The starting design is a 63-residue minibinder with two helices, set against a deazaflavin-dependent oxidoreductase of the nitroreductase family, from Alphaproteobacteria. All structures and binding effects described here come from computation, not measurement.

Target sequence: MSTPKFDDIPKDINALIAAHIKQYLTDPEAAHMWDARPVGLPGEATTLLLTTIGRKSGEPRHVPLLYVDDGDGYLIIGSKGGNVDHPVWFLNLQANPECEIRVGAPPIKARARVLEGDERARAWKKITDLHHVYAKYQARADRQIPVVRLEPIKE

Starting binder: SLEEFFEFFEKSEEEYEKKYKKYKNSSDPEERQEFEDYEDHFYPVFDILEYIYAQYLIALANQ

The binder's second helix makes most of the contacts. Its Asp40 and His41 hydrogen-bond to the target's backbone, while its Val45, Ile48, Leu49 and Ile52 cover a largely nonpolar surface that includes the target's Ile13, Ile17 and Trp34. The first helix adds contacts mainly through phenylalanines.

## Design 1

What happens when the starting binder takes F9N, Y20N, D40I and D47N?

Prediction: Binding is expected to be far weaker, and no reliable pose emerges. The binder's Asp40 originally hydrogen-bonds to the backbone of target Val88 and Trp89, which an isoleucine side chain cannot do. That is a plausible cause, but binder Phe9 and Asp47 also touch the target, at Gly81 and Tyr134, and may matter too.

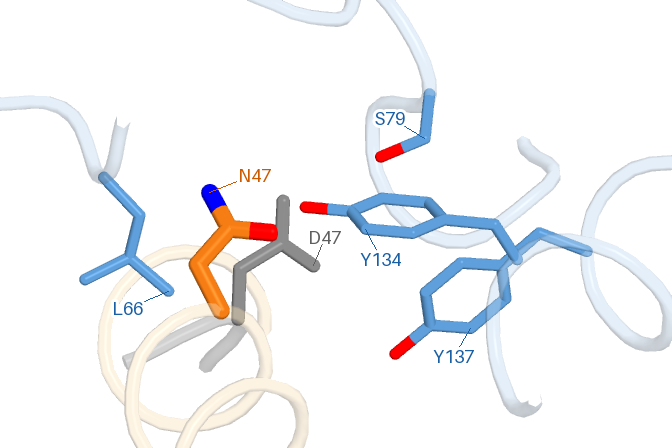
D47N near target Leu66, Ser79, Tyr134 and Tyr137, with the old side chain gray, the new one orange and target residues blue. In every panel, a dashed line is a polar contact in that particular model; the text counts only contacts that most of the models share.

## Design 2

How does the starting design respond to F6E and Y43G?

Prediction: The pair is expected to hurt. The binder's Phe6 lies against target Lys136, Tyr137 and Arg140, whereas glutamate finds no lasting partner. Glycine at binder position 43 gives up tyrosine's hydrogen bond to target Asn83 and most of its contact with Lys80. The pose moves, and either loss could be responsible.

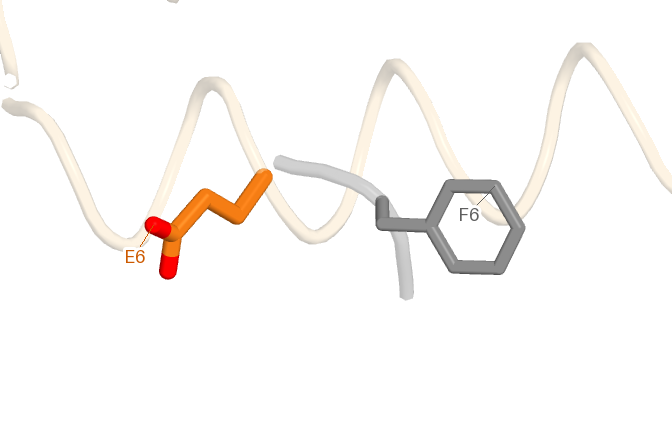
F6E, with the old binder overlaid on the new pose and no target residue near enough to draw.

## Design 3

What do F9A and H41N do to the starting design?

Prediction: Predicted binding is much weaker, with no dependable pose. The binder's His41 both rests on target Ile17 and Ile21 and hydrogen-bonds to the backbone of His62. Asparagine can form hydrogen bonds but lacks the ring, so it may fill this spot poorly. Trimming binder Phe9 could also contribute.

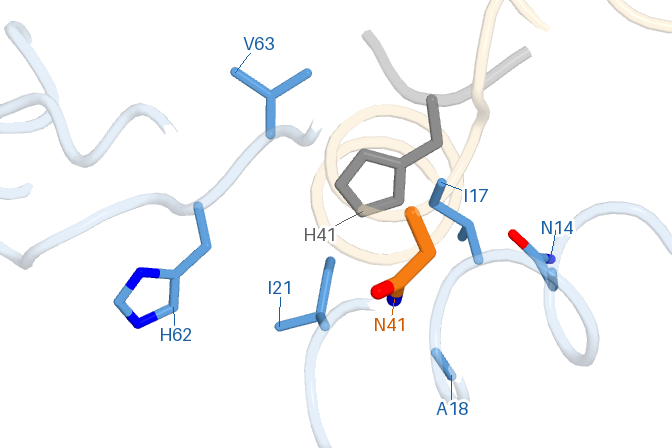
H41N overlaid on the earlier pose, near target Ile17, Ile21, His62 and Val63.

## Design 4

How does the starting design fare with F5Y, F6M, E15Q and E36R?

Prediction: It becomes a far poorer predicted binder, and its placement is uncertain. The binder's Glu36 forms salt bridges with target Arg55 and Lys56, so arginine there would probably meet repulsion. Two of the binder's contacting phenylalanines change as well, leaving the cause unresolved.

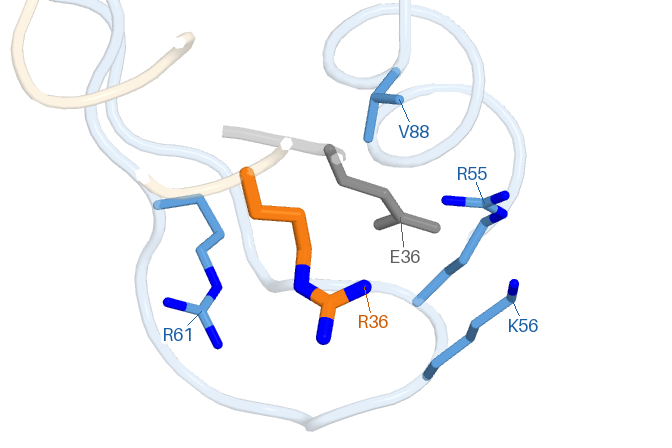
E36R overlaid on the earlier pose, near target Arg55, Lys56, Arg61 and Val88.

## Design 5

What follows from making E7A, D37E, I48M and A54E in the starting design?

Prediction: This set is predicted to boost binding, and it becomes the best design so far. The binder's Met48 keeps isoleucine's contacts with target Trp34, Thr47 and Leu66, and its longer, flexible chain also reaches Pro64 and Leu65. Binder Glu54 hydrogen-bonds to target His132, where alanine had no steady contact.

Binder Glu37 retains the salt bridge to target Arg61, and position 7 stays out of contact. The pose shifts too, bringing binder Phe5 onto target Val39 and Gly40. Fuller packing and new hydrogen bonds may both contribute.

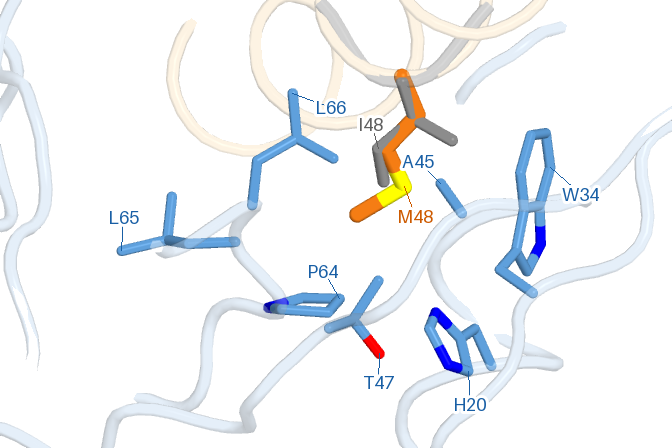
I48M among target Trp34, Thr47, Pro64, Leu65 and Leu66.

## Design 6

Starting from design 5, what is the effect of V45L and Y51V?

Prediction: Predicted binding is stronger, and both changes are kept. The binder's Leu45 meets the same target residues as valine, Ile13, Ile17 and Trp34, but may fill the space better, and leucine generally suits a helix. Binder Val51 retains target Leu66 and His131 while giving up tyrosine's contact with Ala45. The contacts alone do not explain the gain.

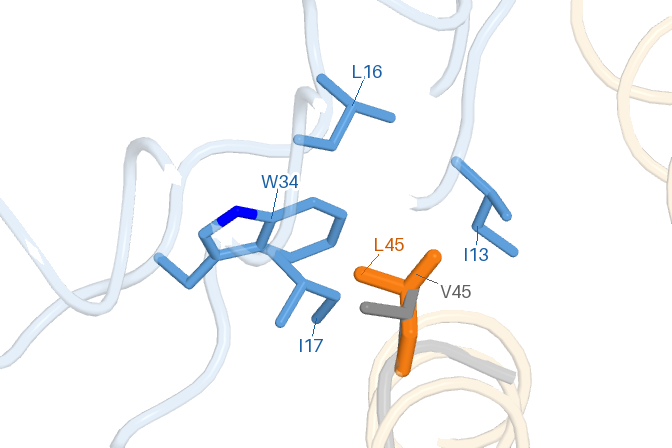
V45L beside target Ile13, Leu16, Ile17 and Trp34.

## Design 7

What if F46M and D47T are added to design 6?

Prediction: The result is superior by the score and becomes the best design so far. The binder's Met46 touches target Ile13, as phenylalanine did. Binder Thr47 preserves aspartate's hydrogen bond to target Tyr137 and adds packing against Tyr134. An uncharged side chain with a methyl group may suit these aromatic neighbors better, although neither change is tested alone.

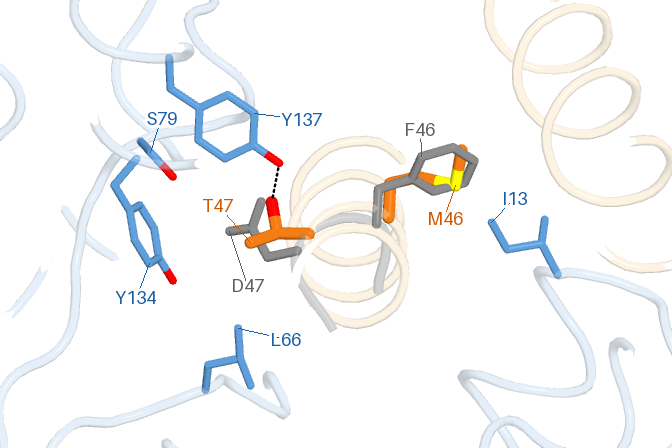
D47T and F46M, with target Ile13, Leu66, Tyr134 and Tyr137.

## Design 8

How do E39D and L49A affect design 7?

Prediction: Together they are predicted to diminish binding. The binder's Leu49 rests against target Trp34, which alanine only grazes, probably leaving nonpolar surface uncovered. Binder Asp39 keeps the salt bridge to target Lys80 but loses the longer glutamate's packing against it.

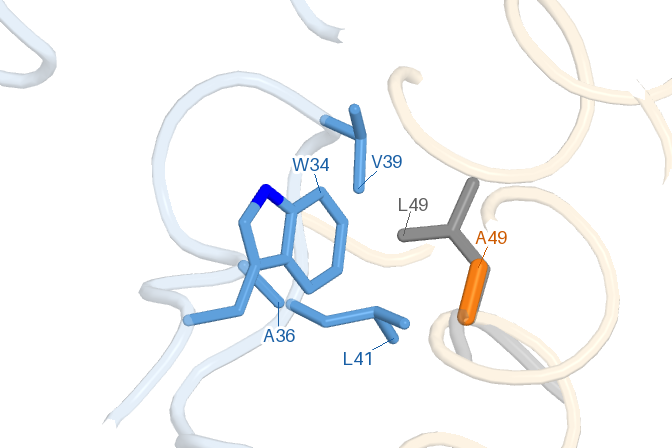
L49A near target Trp34, Ala36, Val39 and Leu41.

## Design 9

And if design 7 takes L49A with Y53K?

Prediction: This is a poorer predicted binder than design 7. Alanine at binder position 49 again hardly reaches target Trp34. Binder Lys53 still touches target Leu41, as tyrosine does, but brings a positive charge near target Lys136. The shared L49A makes lost tryptophan packing a suspect in both designs, with repulsion a possible extra cost here.

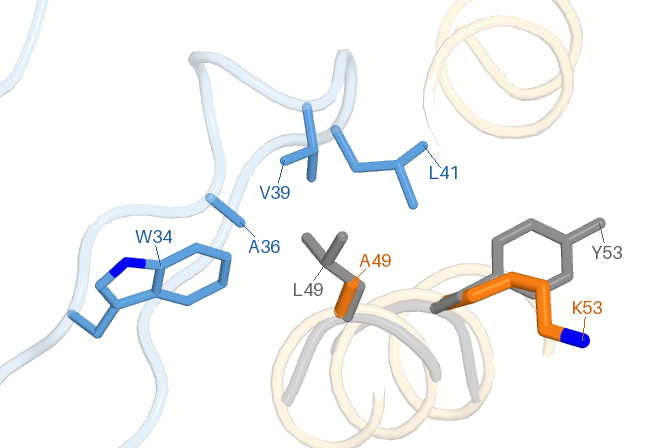
L49A and Y53K, with target Trp34, Ala36, Val39 and Leu41.

## Design 10

What comes of combining E39D and Y43G in design 7?

Prediction: Predicted binding is about the same, so design 7 stays. Binder Asp39 holds the salt bridge to target Lys80, while Gly43 loses tyrosine's contacts with target Lys80, Gly81 and Asn83. The binder's Tyr16 now hydrogen-bonds to that Asn83, perhaps compensating. Since E39D is tolerated here, L49A looks the likelier liability in design 8.

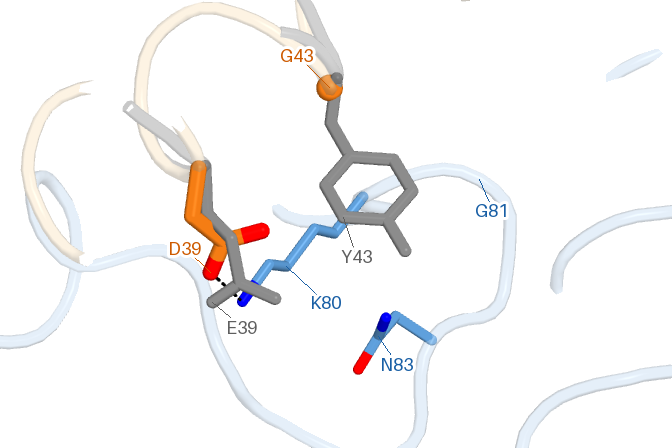
Y43G and E39D near target Lys80, Gly81 and Asn83.

## Design 11

Where do Y43G and P44T leave design 7?

Prediction: Predicted binding is weaker. Binder Thr44 trades proline's packing on target Leu65 for contact with Ile17 and a hydrogen bond to the backbone of Pro64. Next door, binder His41 loses its hold on target Ile21 and the His62 backbone. Y43G is tolerated in design 10, so replacing proline may be what unsettles this stretch.

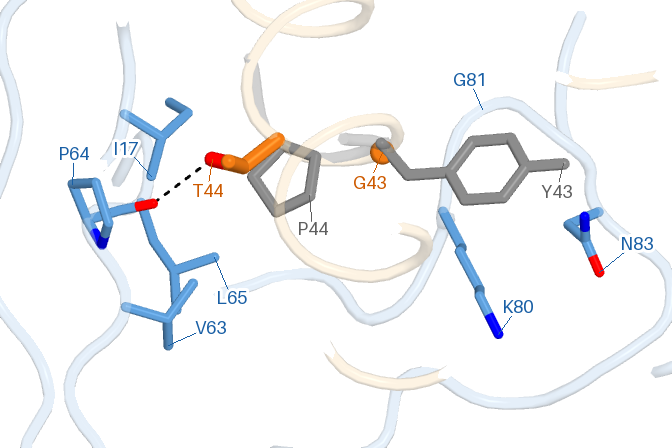
P44T and Y43G, with target Ile17, Pro64, Leu65, Lys80 and Asn83.

## Design 12

What happens to design 7 with F5Y, S12W, D40I and E50F?

Prediction: The set is expected to hurt greatly, and the pose shifts. Binder Ile40 touches target Val63 and Val88 but lacks aspartate's hydrogen bonds to the backbone. Binder Phe50 keeps glutamate's packing yet forfeits its salt bridge to target Lys136 and hydrogen bond to Tyr137.

In the binder's first helix, Tyr5 comes away from target residues Val39 to Leu41, while Trp12 settles on target Phe6, Ile9 and Pro10. The new nonpolar contacts apparently cannot offset these losses.

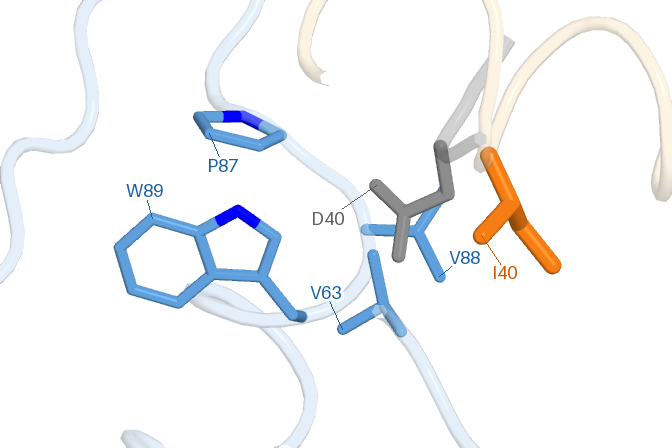
D40I beside target Val63, Pro87, Val88 and Trp89.

## Design 13

How does design 7 fare with Y43G and I52V?

Prediction: It is inferior by the score. The binder's Ile52 reaches target Trp34, Ala36, Leu41 and the stretch from Gly43 to Ala45. Valine, one carbon smaller, loses Trp34 and Ala36. Binder Gly43 again sheds tyrosine's contacts, but design 10 tolerates that, which points toward the smaller residue at position 52.

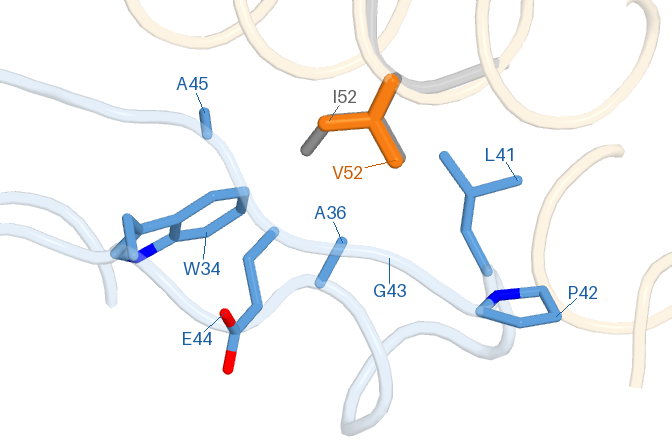
I52V among target Trp34, Ala36, Leu41, Gly43, Glu44 and Ala45.

## Design 14

What do S1K and T47I bring to design 7?

Prediction: Little changes in predicted binding, and neither is kept. Binder Ile47 cannot make threonine's hydrogen bond to target Tyr137, but still packs against Tyr134 and Tyr137 and extends to Lys80 and Gly81. Added packing may balance the lost bond. Binder position 1 goes from grazing the target to having no lasting contact.

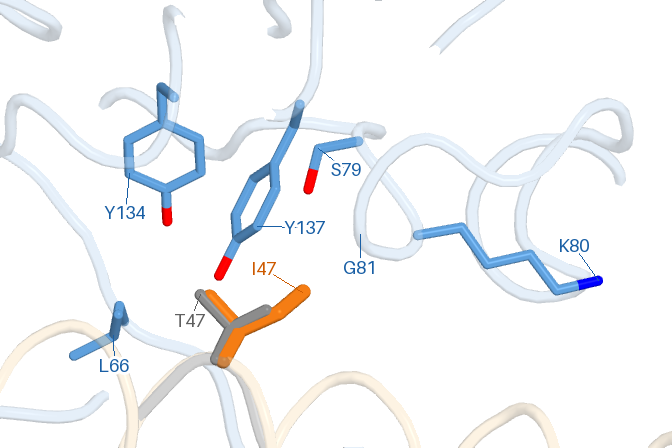
T47I near target Lys80, Gly81, Tyr134 and Tyr137.

## Design 15

What is the effect of F5W, Y43N, Y53F and E54I on design 7?

Prediction: Predicted binding is far weaker, with a shifted pose. Binder Trp5 stays on target residues Val39 to Leu41, but its hydrogen bond moves from the backbone of Val39 to that of Gly40, and binder Phe8 loses much of its packing. Binder Ile54 gives up glutamate's hydrogen bond to target His132, Asn43 no longer bonds to target Asn83, and Phe53 still touches target Leu41. The damage may be cumulative.

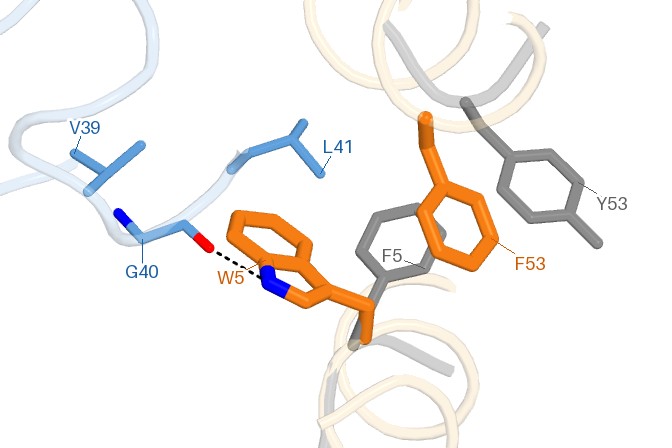
F5W and Y53F near target Val39, Gly40 and Leu41, with the old binder overlaid on the new pose.

## Design 16

How does design 7 respond to E37A and Y53W?

Prediction: The two designs are roughly level by the score, and design 7 stays. Binder Glu37 only brushes target Arg61 in this pose, so alanine probably sacrifices little. Binder Trp53 leans on target Leu41 just as tyrosine does, and its larger ring finds no new partner.

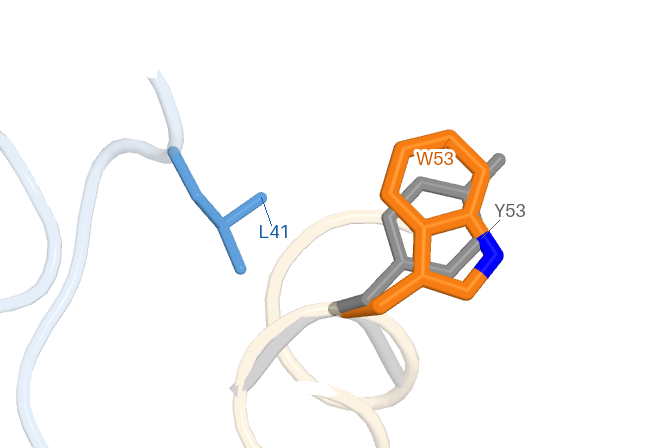
Y53W beside target Leu41.

## What this target wants

The best overall is design 7, a far better predicted binder than the start, with a confidently modelled interface. It carries E7A, D37E, V45L, F46M, D47T, I48M, Y51V and A54E.

Final binder: SLEEFFAFFEKSEEEYEKKYKKYKNSSDPEERQEFEEYEDHFYPLMTMLEVIYEQYLIALANQ

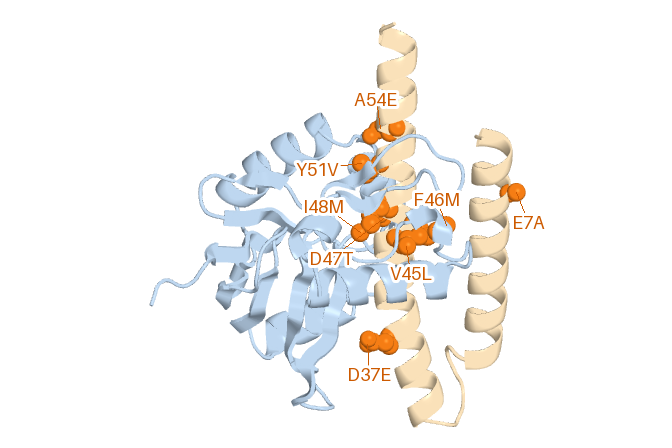
The final complex, with the target pale blue, the binder pale orange and side chains that differ from the start as orange spheres.

Because the changes come in groups, each preference is an inference. The predictions favor a well-filled nonpolar face around target Trp34, made of binder Leu45, Met48, Leu49 and Ile52. Binder Pro44 covers target Leu65, and Phe5 and Phe8 pack around target Val39.

They also favor polar groups at the edges of that face: binder Asp40 and His41 for the target's backbone, an acid at position 39 for target Lys80, Glu50 for target Lys136 and Tyr137, and Glu54 for target His132. There appears to be more freedom at binder position 47, which takes threonine or isoleucine, at 53, which takes tyrosine or tryptophan, and at 37. Tyr43 is dispensable in at least one setting.

The predictions argue against shrinking binder positions 49 and 52, replacing Pro44 with threonine, exchanging the hydrogen-bonding residues at 40, 50 and 54 for nonpolar ones, and placing positive charge beside the target's Arg55, Lys56 or Lys136.